Client: The target is chromosome 7 open reading frame 50 from Elephantidae, possibly a single domain of it.

Target sequence: APSLSPGEQRTLERKLKKERKKEEKQRLREAGSQPAPQTPATPTPVPSGATLALDYLCSWAQKHQDWKFQKTRQTWLLVNMYDSDKVPDEHFPTLLAYLEGLKGQARELTVQKAEARMQALDEAGAGNPDPLLLGQVQRVRQVLQLLS

Starting Fv, numbered sequentially along each chain: VH: DVQLQESGPSLVKPSQTLSLTCSVTGDSISGGWWSWIRKFPGNRLEYMGYVFSSRRTEYNPSLKSRISITRDTSKNQYYLDLNSVTTEDTATYYCANGLLQYWGQGTLVTVSA VL: DIVLTQSPATLSVTPGNSVSLSCRASQSIYLNLHWYQQKSHESPRLLIKFARTLESGIPSRFSGSGSGTDFTLSINSVETEDFGMYFCQQRKNVLWTFGGGTKLEIK

Co-folded model of the target and the binder:
């Protein structure tokens, strides 16, 4: 399969960076507004990027007739999939099933980034691995096994 | 289409090294993951380990002191070496790709004096 | 290690009837469960991946269900070519393990 061109790579990276900035800003707002218990009359909160992406994934898995591809949701999943706080373990196998259908540039870039992350995690975990690092290693391994 | 074929001795004496070759056609082993699995008498399957395209390996902990999985991309082959075998290593040995979608036909290796 | 327990050990069925095979995991593996068929003198063949997803080329009479610790492989209207061994496999952690198998045989 063809790999991403340098221009395509830069475009994807900019979009991923933009999404991470948006998510970080939202998390900071949410942390700063921590939390008296909500009263019943409170307006419905705006769904987080995490909520929207996980709903996207679950709707895909359930084969809802209204499901359609959304690049923003896919990009969020690809950026955050190694973080179990953002993509919980119960949803990760569903994400793997979703990733199997990746084609072209998105698939190749995903493999490329997973290989780089595996190498970085190997270097960081030499000696005595942190349990959190072990969880990330397991996820990266699963992605590489699936897509390679 | 990908095809895998095991080759090597069918009889190995205890304490020796069991050495098997997997020849791959229809795909290059320079990418992906390449596995060894064995099936004991009584139908018990055991995943033995793999070698990744970067030469990274992961082995079943029960075998880790005795197993080596290596590759030769110029021959498009990868290998299993299992040291210090006993009769308990008698099994049918399979090679397979990383997601175990494509398997060799298997080769029975008997360990006996 | 994650232990997978398959039941029953042997299941006898008349062709045309439907069957269900069970696989139970010793801890939650979410959807990290895969099903294989192995007929006599053949290599294992992948049937179902991620508990519920049918592998390409596998007849639609096969289906998988379950999550967490309890999983089922169902065969609707068993055909004569379906007899053989069935294994489940988990891929949650680095050490992949298989169940002990269920033999599906003609009644």
């Amino acid at each position: 399969a063809p790999s991403l061109s340098p221009g395509e790579q830069r475009t994807l990276e900019r979009k991923l960076k933009k999404e991470r900035k948006k998510e970080e800003k939202q998390r900071l707002r949410e942390a700063g507004s921590q939390p008296a218990p909500q009263t019943p009359a409170t307006p419905t909160p705006v769904p987080s990027g995490a909520t929207l992406a996980l709903d996207y994934l679950c709707s895909w898995a359930q084969k809802h007739q209204d499901w359609k591809f959304q690049k923003t949701r896919q990009t969020w999943l690809l950026v955050n999939m190694y973080d179990s706080d953002k993509v919980p373990d119960e949803h990760f196998p569903t994400l793997l099933a979703y990733l199997e259908g990746l084609k072209g540039q998105a698939r190749e870039l995903t493999v490329q980034k997973a290989e780089a992350r595996m190498q970085a995690l190997d270097e960081a975990g030499a000696g005595n691995p942190d349990p959190l690092l072990l969880g990330q290693v397991q996820r990266v391994r699963q992605v590489l096994q699936l897509l390679s | 289409d990908v095809q895998l074929q095991e080759s090597g001795p069918s009889l190995v004496k205890p304490s020796q090294t069991l050495s098997l070759t997997c020849s791959v056609t229809g795909d290059s082993i320079s990418g992906g993951w390449w596995s060894w699995i064995r099936k004991f008498p009584g139908n018990r399957l055991e995943y033995m380990g793999y070698v990744f395209s970067s030469r990274r390996t992961e082995y079943n902990p029960s075998l880790k002191s005795r197993i080596s999985i290596t590759r030769d991309t110029s021959k498009n082959q990868y290998y299993l070496d299992l040291n210090s075998v006993t009769t308990e290593d008698t099994a049918t040995y399979y090679c397979a790709n990383g997601l175990l979608q494509y398997w060799g036909q298997g080769t029975l290796v008997t360990v006996s004096a | 290690d994650i232990v997978l327990t398959q039941s029953p050990a042997t299941l006898s069925v008349t062709p045309g009837n439907s069957v269900s095979l069970s696989c139970r995991a010793s801890q939650s593996i979410y959807l990290n469960l895969h099903w294989y068929q192995q007929k006599s003198h053949e290599s294992p063949r992948l049937l179902i991946k991620f508990a519920r997803t049918l592998e390409s080329g596998i007849p639609s009479r096969f289906s998988g269900s379950g999550s967490g610790t309890d999983f089922t492989l169902s065969i609707n209207s068993v055909e004569t070519e379906d007899f053989g061994m069935y294994f489940c496999q988990q891929r949650k952690n680095v050490l992949w393990t298989f169940g002990g198998g269920t033999k599906l045989e003609i009644k």

Consultant: Every structure and binding effect here is a model's prediction, and none is an experimental finding.

Client: The first trial makes two light-chain (LC) swaps in CDR-L1, Y30L and L31Y. What is the net effect on binding?

Consultant: A large predicted loss. In the starting design, LC Y30 lies against target D89, E90 and P93, and LC L31 also touches P93. The variant has no reliable placement on the target, so its contacts cannot be read. Moving the ring along by one position may spoil the fit, but either swap could be responsible. The starting design remains the incumbent.

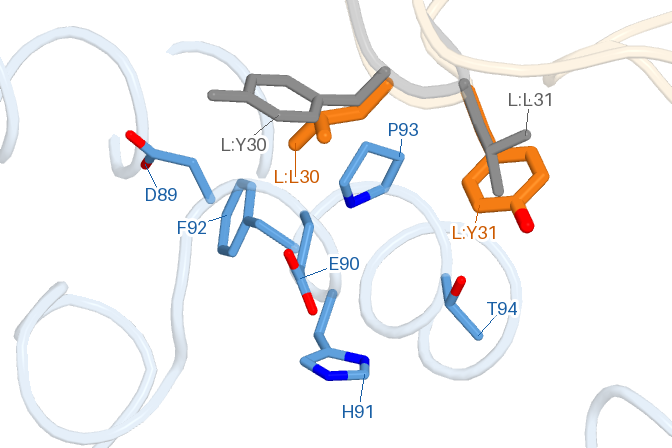
LC Y30L and L31Y laid onto the earlier design's pose near target D89, E90 and P93, with old side chains gray, new ones orange and target residues blue. Each close-up shows one of several predicted models, with close polar atoms joined by dashes; the description keeps to bonds found in a majority of the models.

Client: Is LC Y30H with LC F50L harmful or helpful to the complex?

Consultant: Very harmful, by prediction. LC F50, in CDR-L2, covers a nonpolar patch formed by target L96, A97 and L146. Leucine offers less surface there, while histidine is smaller and more polar than the tyrosine at LC 30. Lost packing is a plausible cause, though the variant's pose is too uncertain to tell. Neither swap is kept.

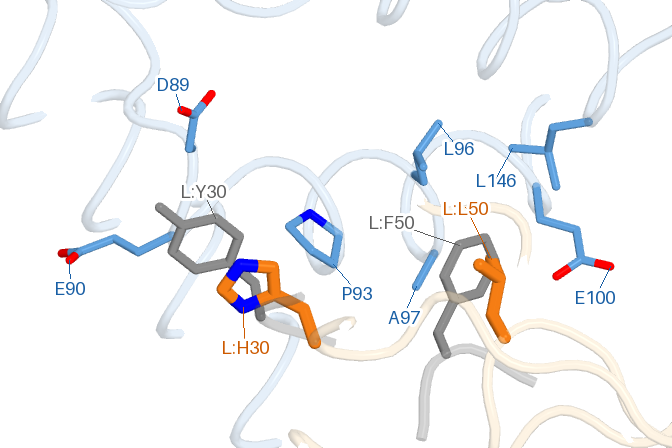
LC F50L and Y30H, with target D89, E90, P93, L96, A97 and L146.

Client: Is the variant with LC Y30F and LC T53M worse at binding than the incumbent?

Consultant: No, it is predicted to be far better. LC F30 still rests on target D89 and E90, though no longer on P93, so the hydroxyl seems dispensable. In CDR-L2, LC T53 has no lasting contact, whereas the longer, flexible methionine reaches target W60 and A97. That added nonpolar contact is an attractive explanation, but the swaps are not tested separately. Both enter the incumbent.

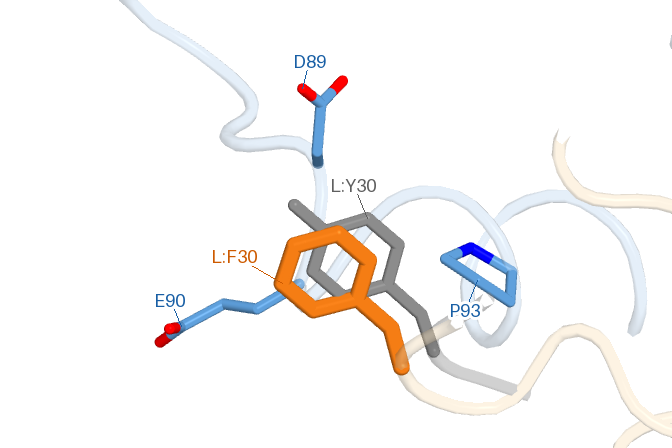
LC Y30F beside target D89, E90 and P93.

Client: What is the net effect of LC W96F, in CDR-L3?

Consultant: A predicted gain. Both rings pack against target Q145, and the differences appear in the heavy chain (HC). HC W33 gives up packing on target R141 and hydrogen-bonds to the backbone of target L144. HC E58 forms a salt bridge with target R141, and HC Q101 a hydrogen bond with target E100. The smaller ring may let its neighbours settle more favorably. The swap is carried forward.

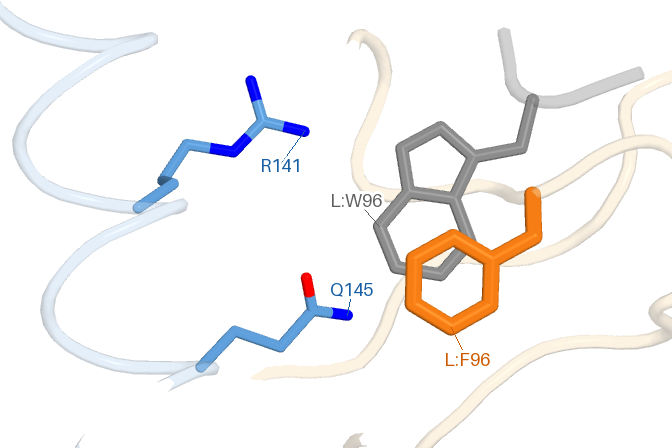
LC W96F with target R141 and Q145.

Client: Does HC W33I together with LC F30Q help or harm?

Consultant: The model expects considerable harm. In CDR-H1, isoleucine preserves the packing of HC W33 on target L144 and Q145, but it has no ring NH to bond with the L144 backbone. LC Q30 only grazes target D89 and P93, where phenylalanine lay against D89 and E90. Elsewhere, HC R56 comes close to the like-charged target R141, and HC Q101 loses its hydrogen bond. Removing either ring could be costly, and the incumbent keeps both.

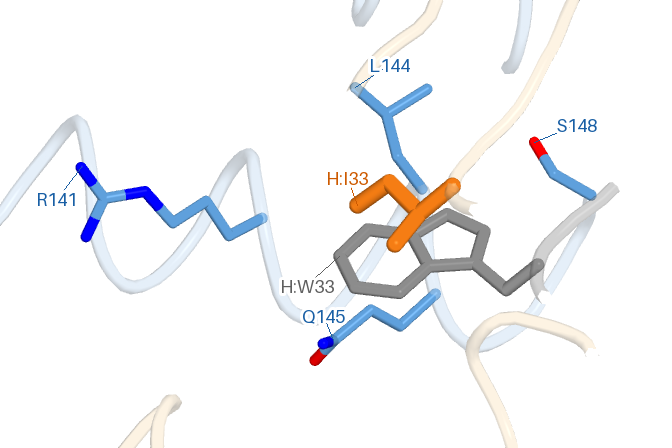
HC W33I with target R141, L144, Q145 and S148.

Client: Does HC R56V, in CDR-H2, bind worse than the incumbent?

Consultant: No, the two are comparable in the predictions. The arginine packs on target M118 and forms a salt bridge with target D122. Valine keeps only the packing, and HC W33 also loses its bond to the target backbone. The salt bridge apparently adds little, perhaps because water competes for those charges. The incumbent is unchanged.

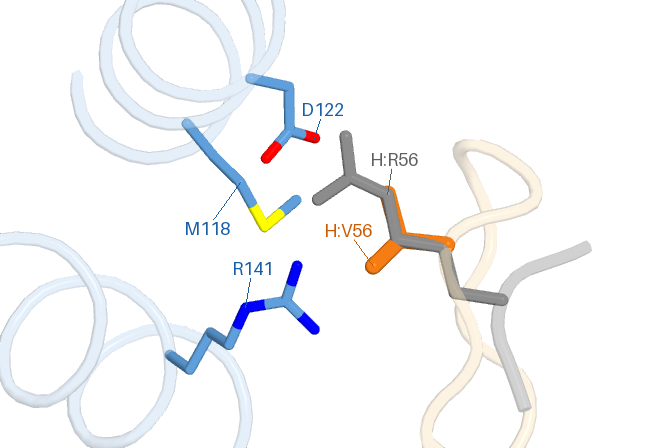
HC R56V with target M118, D122 and R141.

Client: What is the net effect of combining HC R56K and HC G98E?

Consultant: A large loss in computed binding. Lysine retains the salt bridge to target D122 but leaves M118. In CDR-H3, HC G98 only brushes target Q145, while glutamate presses against it, and the bond from HC Q101 to target E100 disappears. Since HC 56 tolerates valine, I suspect the glutamate, which puts bulk and charge where there was no side chain. The lost M118 contact could also matter. Both swaps are dropped.

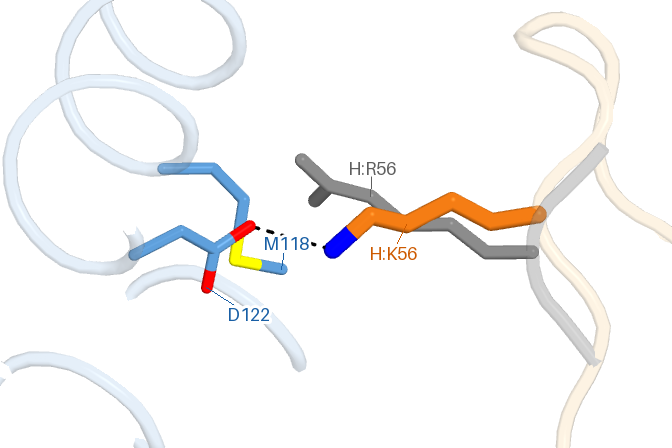
HC R56K with target M118 and D122.

Client: Are HC L99W and HC Q101N, both in CDR-H3, harmful or helpful as a pair?

Consultant: Neither; they are modelled as roughly neutral. HC L99 packs on target Q145 and L146. Tryptophan keeps L146 and trades Q145 for packing and a hydrogen bond with target E100, while the shorter HC N101 loses its own bond to E100. LC N32 gains a hydrogen bond to target Q142, but LC E55 moves near the similarly negative E100. The gains and losses may cancel, and the incumbent stays.

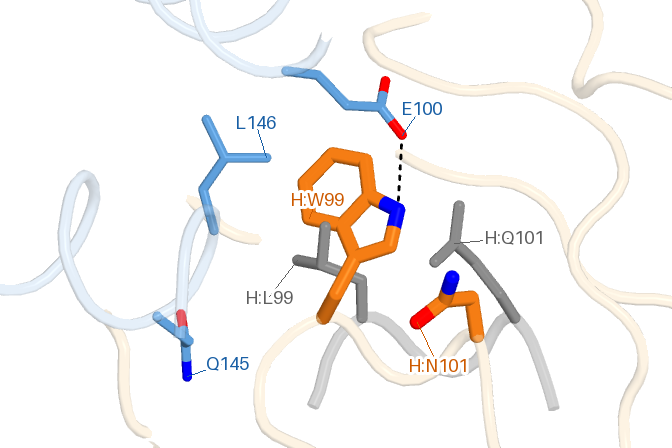
HC L99W and Q101N with target E100, Q145 and L146.

Client: Is the variant carrying LC F50I and LC F96T a worse binder?

Consultant: Yes, far worse in the model. LC F50 covers target P93, L96 and A97, whereas isoleucine touches P93, T94 and A97 and misses L96. Threonine at LC 96 loses the ring's contact with target Q145, and the backbone bond between LC V94 and Q145 goes too, although HC G98 picks one up. Short, branched side chains probably fill these sites poorly, but the pair does not show which matters more. Neither is adopted.

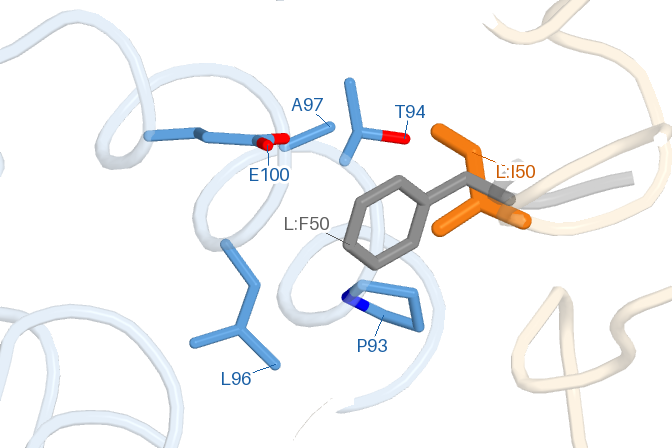
LC F50I with target P93, T94, L96, A97 and E100.

Client: What do HC E58D and HC L99S do to binding overall?

Consultant: They give a predicted net gain. In CDR-H2, the shorter aspartate keeps the salt bridge to target R141. HC S99 still touches target L146, and its backbone now hydrogen-bonds to the backbone of target Q145, perhaps because a small side chain lets the loop approach. HC Y50 gains a hydrogen bond to R141, HC W33 packs on R141 again, and HC F52 reaches target M118. HC W33 and Q101 lose their hydrogen bonds, evidently at an affordable cost. Both swaps join the incumbent.

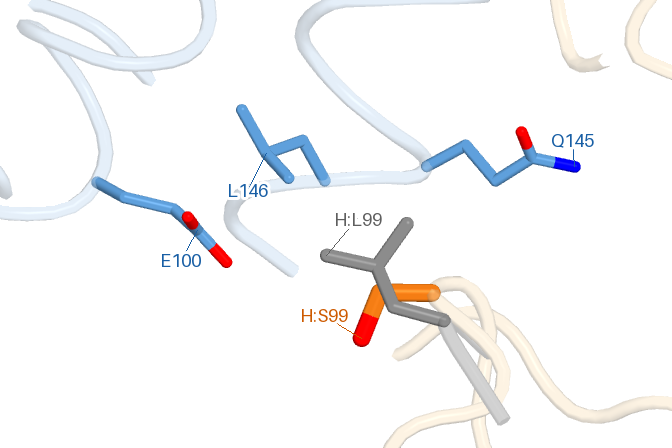
HC L99S with target E100, Q145 and L146.

Client: Is reversing one of those, with HC D58E, harmful or helpful?

Consultant: Neither, as predicted binding hardly moves. Either acid pairs with target R141, although with glutamate HC Y50 loses its bond to R141 and LC V94 its packing on target Q142. This suggests that the previous gain comes mainly from HC L99S. The incumbent retains aspartate.

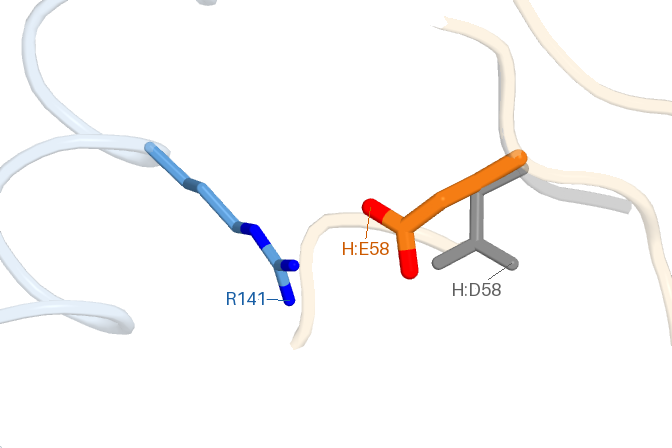
HC D58E with target R141.

Client: Does LC L31S leave the binder worse off?

Consultant: No, the expected binding is comparable. Serine touches target P93 just as leucine does, and framework residue LC K49 adds packing on target E100. Leucine's extra nonpolar bulk therefore seems to contribute little. The swap is not carried forward.

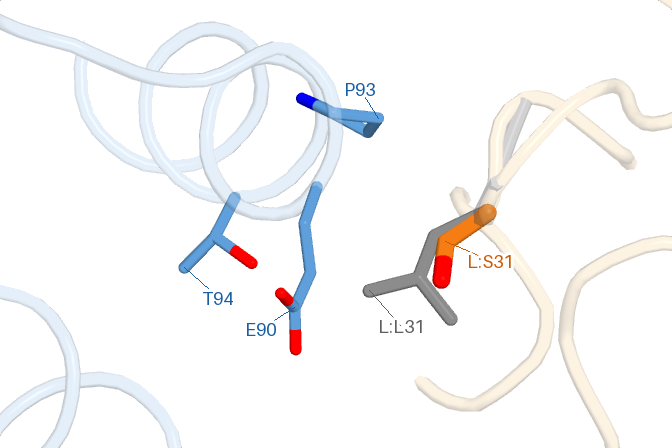
LC L31S with target E90, P93 and T94.

Client: What is the net effect of HC G98L plus LC L31I?

Consultant: A heavy predicted loss. In the incumbent, HC G98 skims target Q145 and LC L31 meets target P93, but the variant finds no dependable pose. Both trials that replace this glycine fare badly, so the loop may need its small size or flexibility. Each includes a second swap, however, and tolerating serine at LC 31 does not guarantee room for a branched isoleucine. The incumbent stands.

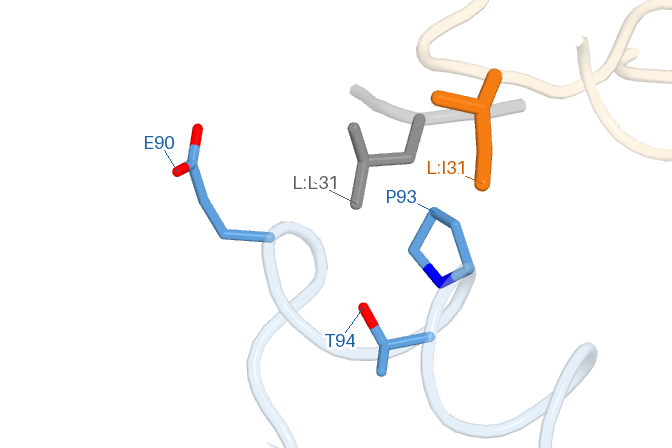
LC L31I with target E90, P93 and T94.

Client: Is LC K92L, in CDR-L3, helpful or harmful?

Consultant: Roughly neutral, according to the model. LC K92 hydrogen-bonds to target Q138 through its backbone, and leucine packs against Q138 instead. One contact seems to substitute for the other, with no evident need for the positive charge. The incumbent keeps lysine.

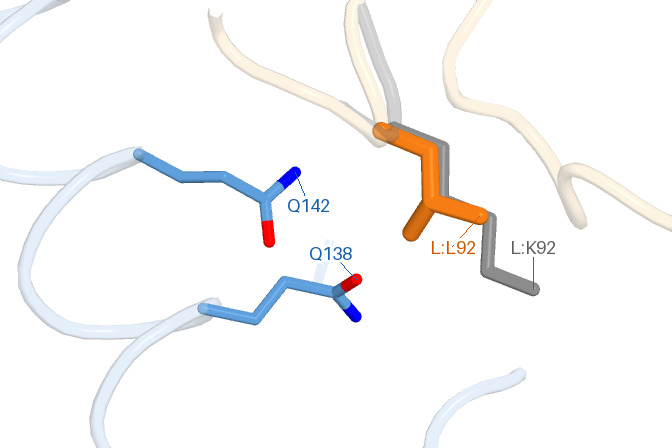
LC K92L with target Q138 and Q142.

Client: Is LC K92T with LC F96H worse than the incumbent?

Consultant: Yes, it is predicted to be worse. Threonine loses the bond to target Q138 and makes only glancing contact with target Q142. Histidine keeps the packing on target Q145 and adds a hydrogen bond to it. Meanwhile, HC S99 leaves target L146, LC L31 leaves target P93, and LC R91 loses a backbone bond to Q142. The new bond apparently cannot offset this wider loosening, which could stem from either swap. Neither is kept.

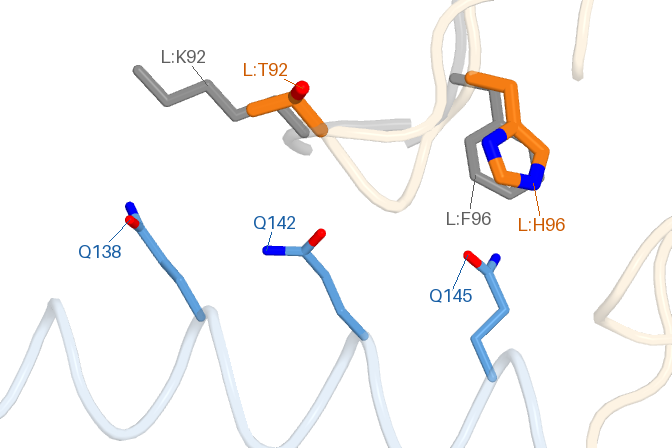
LC K92T and F96H with target Q138, Q142 and Q145.

Client: Which design is best overall?

Consultant: The one carrying HC E58D and L99S with LC Y30F, T53M and W96F. Its modelled interface is confident, and its predicted binding is far better than that of the starting design.

Its sequence: VH: DVQLQESGPSLVKPSQTLSLTCSVTGDSISGGWWSWIRKFPGNRLEYMGYVFSSRRTDYNPSLKSRISITRDTSKNQYYLDLNSVTTEDTATYYCANGSLQYWGQGTLVTVSA VL: DIVLTQSPATLSVTPGNSVSLSCRASQSIFLNLHWYQQKSHESPRLLIKFARMLESGIPSRFSGSGSGTDFTLSINSVETEDFGMYFCQQRKNVLFTFGGGTKLEIK

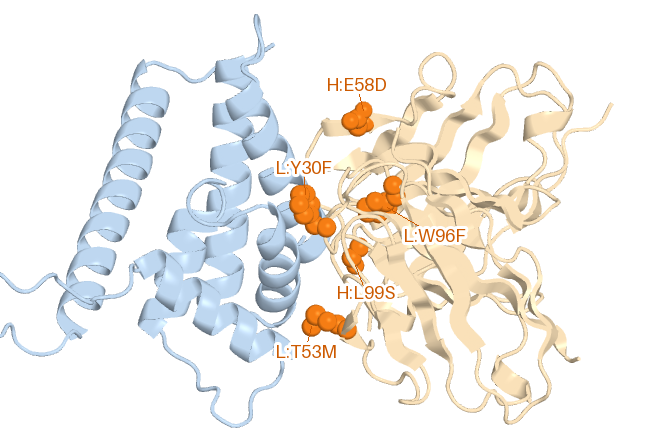
The whole final complex, with the target pale blue, the binder pale orange and side chains that differ from the start as orange spheres.

Client: So what does this target want from a binder?

Consultant: The predictions favor a close fit along the target helix bearing R141, Q142, L144, Q145 and L146. That means rings at HC 33 and HC 52, phenylalanine rather than tryptophan at LC 96, and an acid of either length at HC 58 facing R141. Serine at HC 99 is favored, with its backbone bonding to Q145, and the CDR-L3 backbone adds further bonds along this helix.

On the neighbouring target surface, they favor phenylalanine at LC 30 against D89 and E90, phenylalanine at LC 50 over P93, L96 and A97, and methionine at LC 53 reaching W60. There is some latitude for valine at HC 56, serine at LC 31 and leucine at LC 92.

They argue against adding a side chain at HC G98, or replacing the rings at HC 33 and LC 30, 50 and 96 with aliphatic or more polar residues. Those warnings come from paired swaps, so the cost at any single position remains uncertain.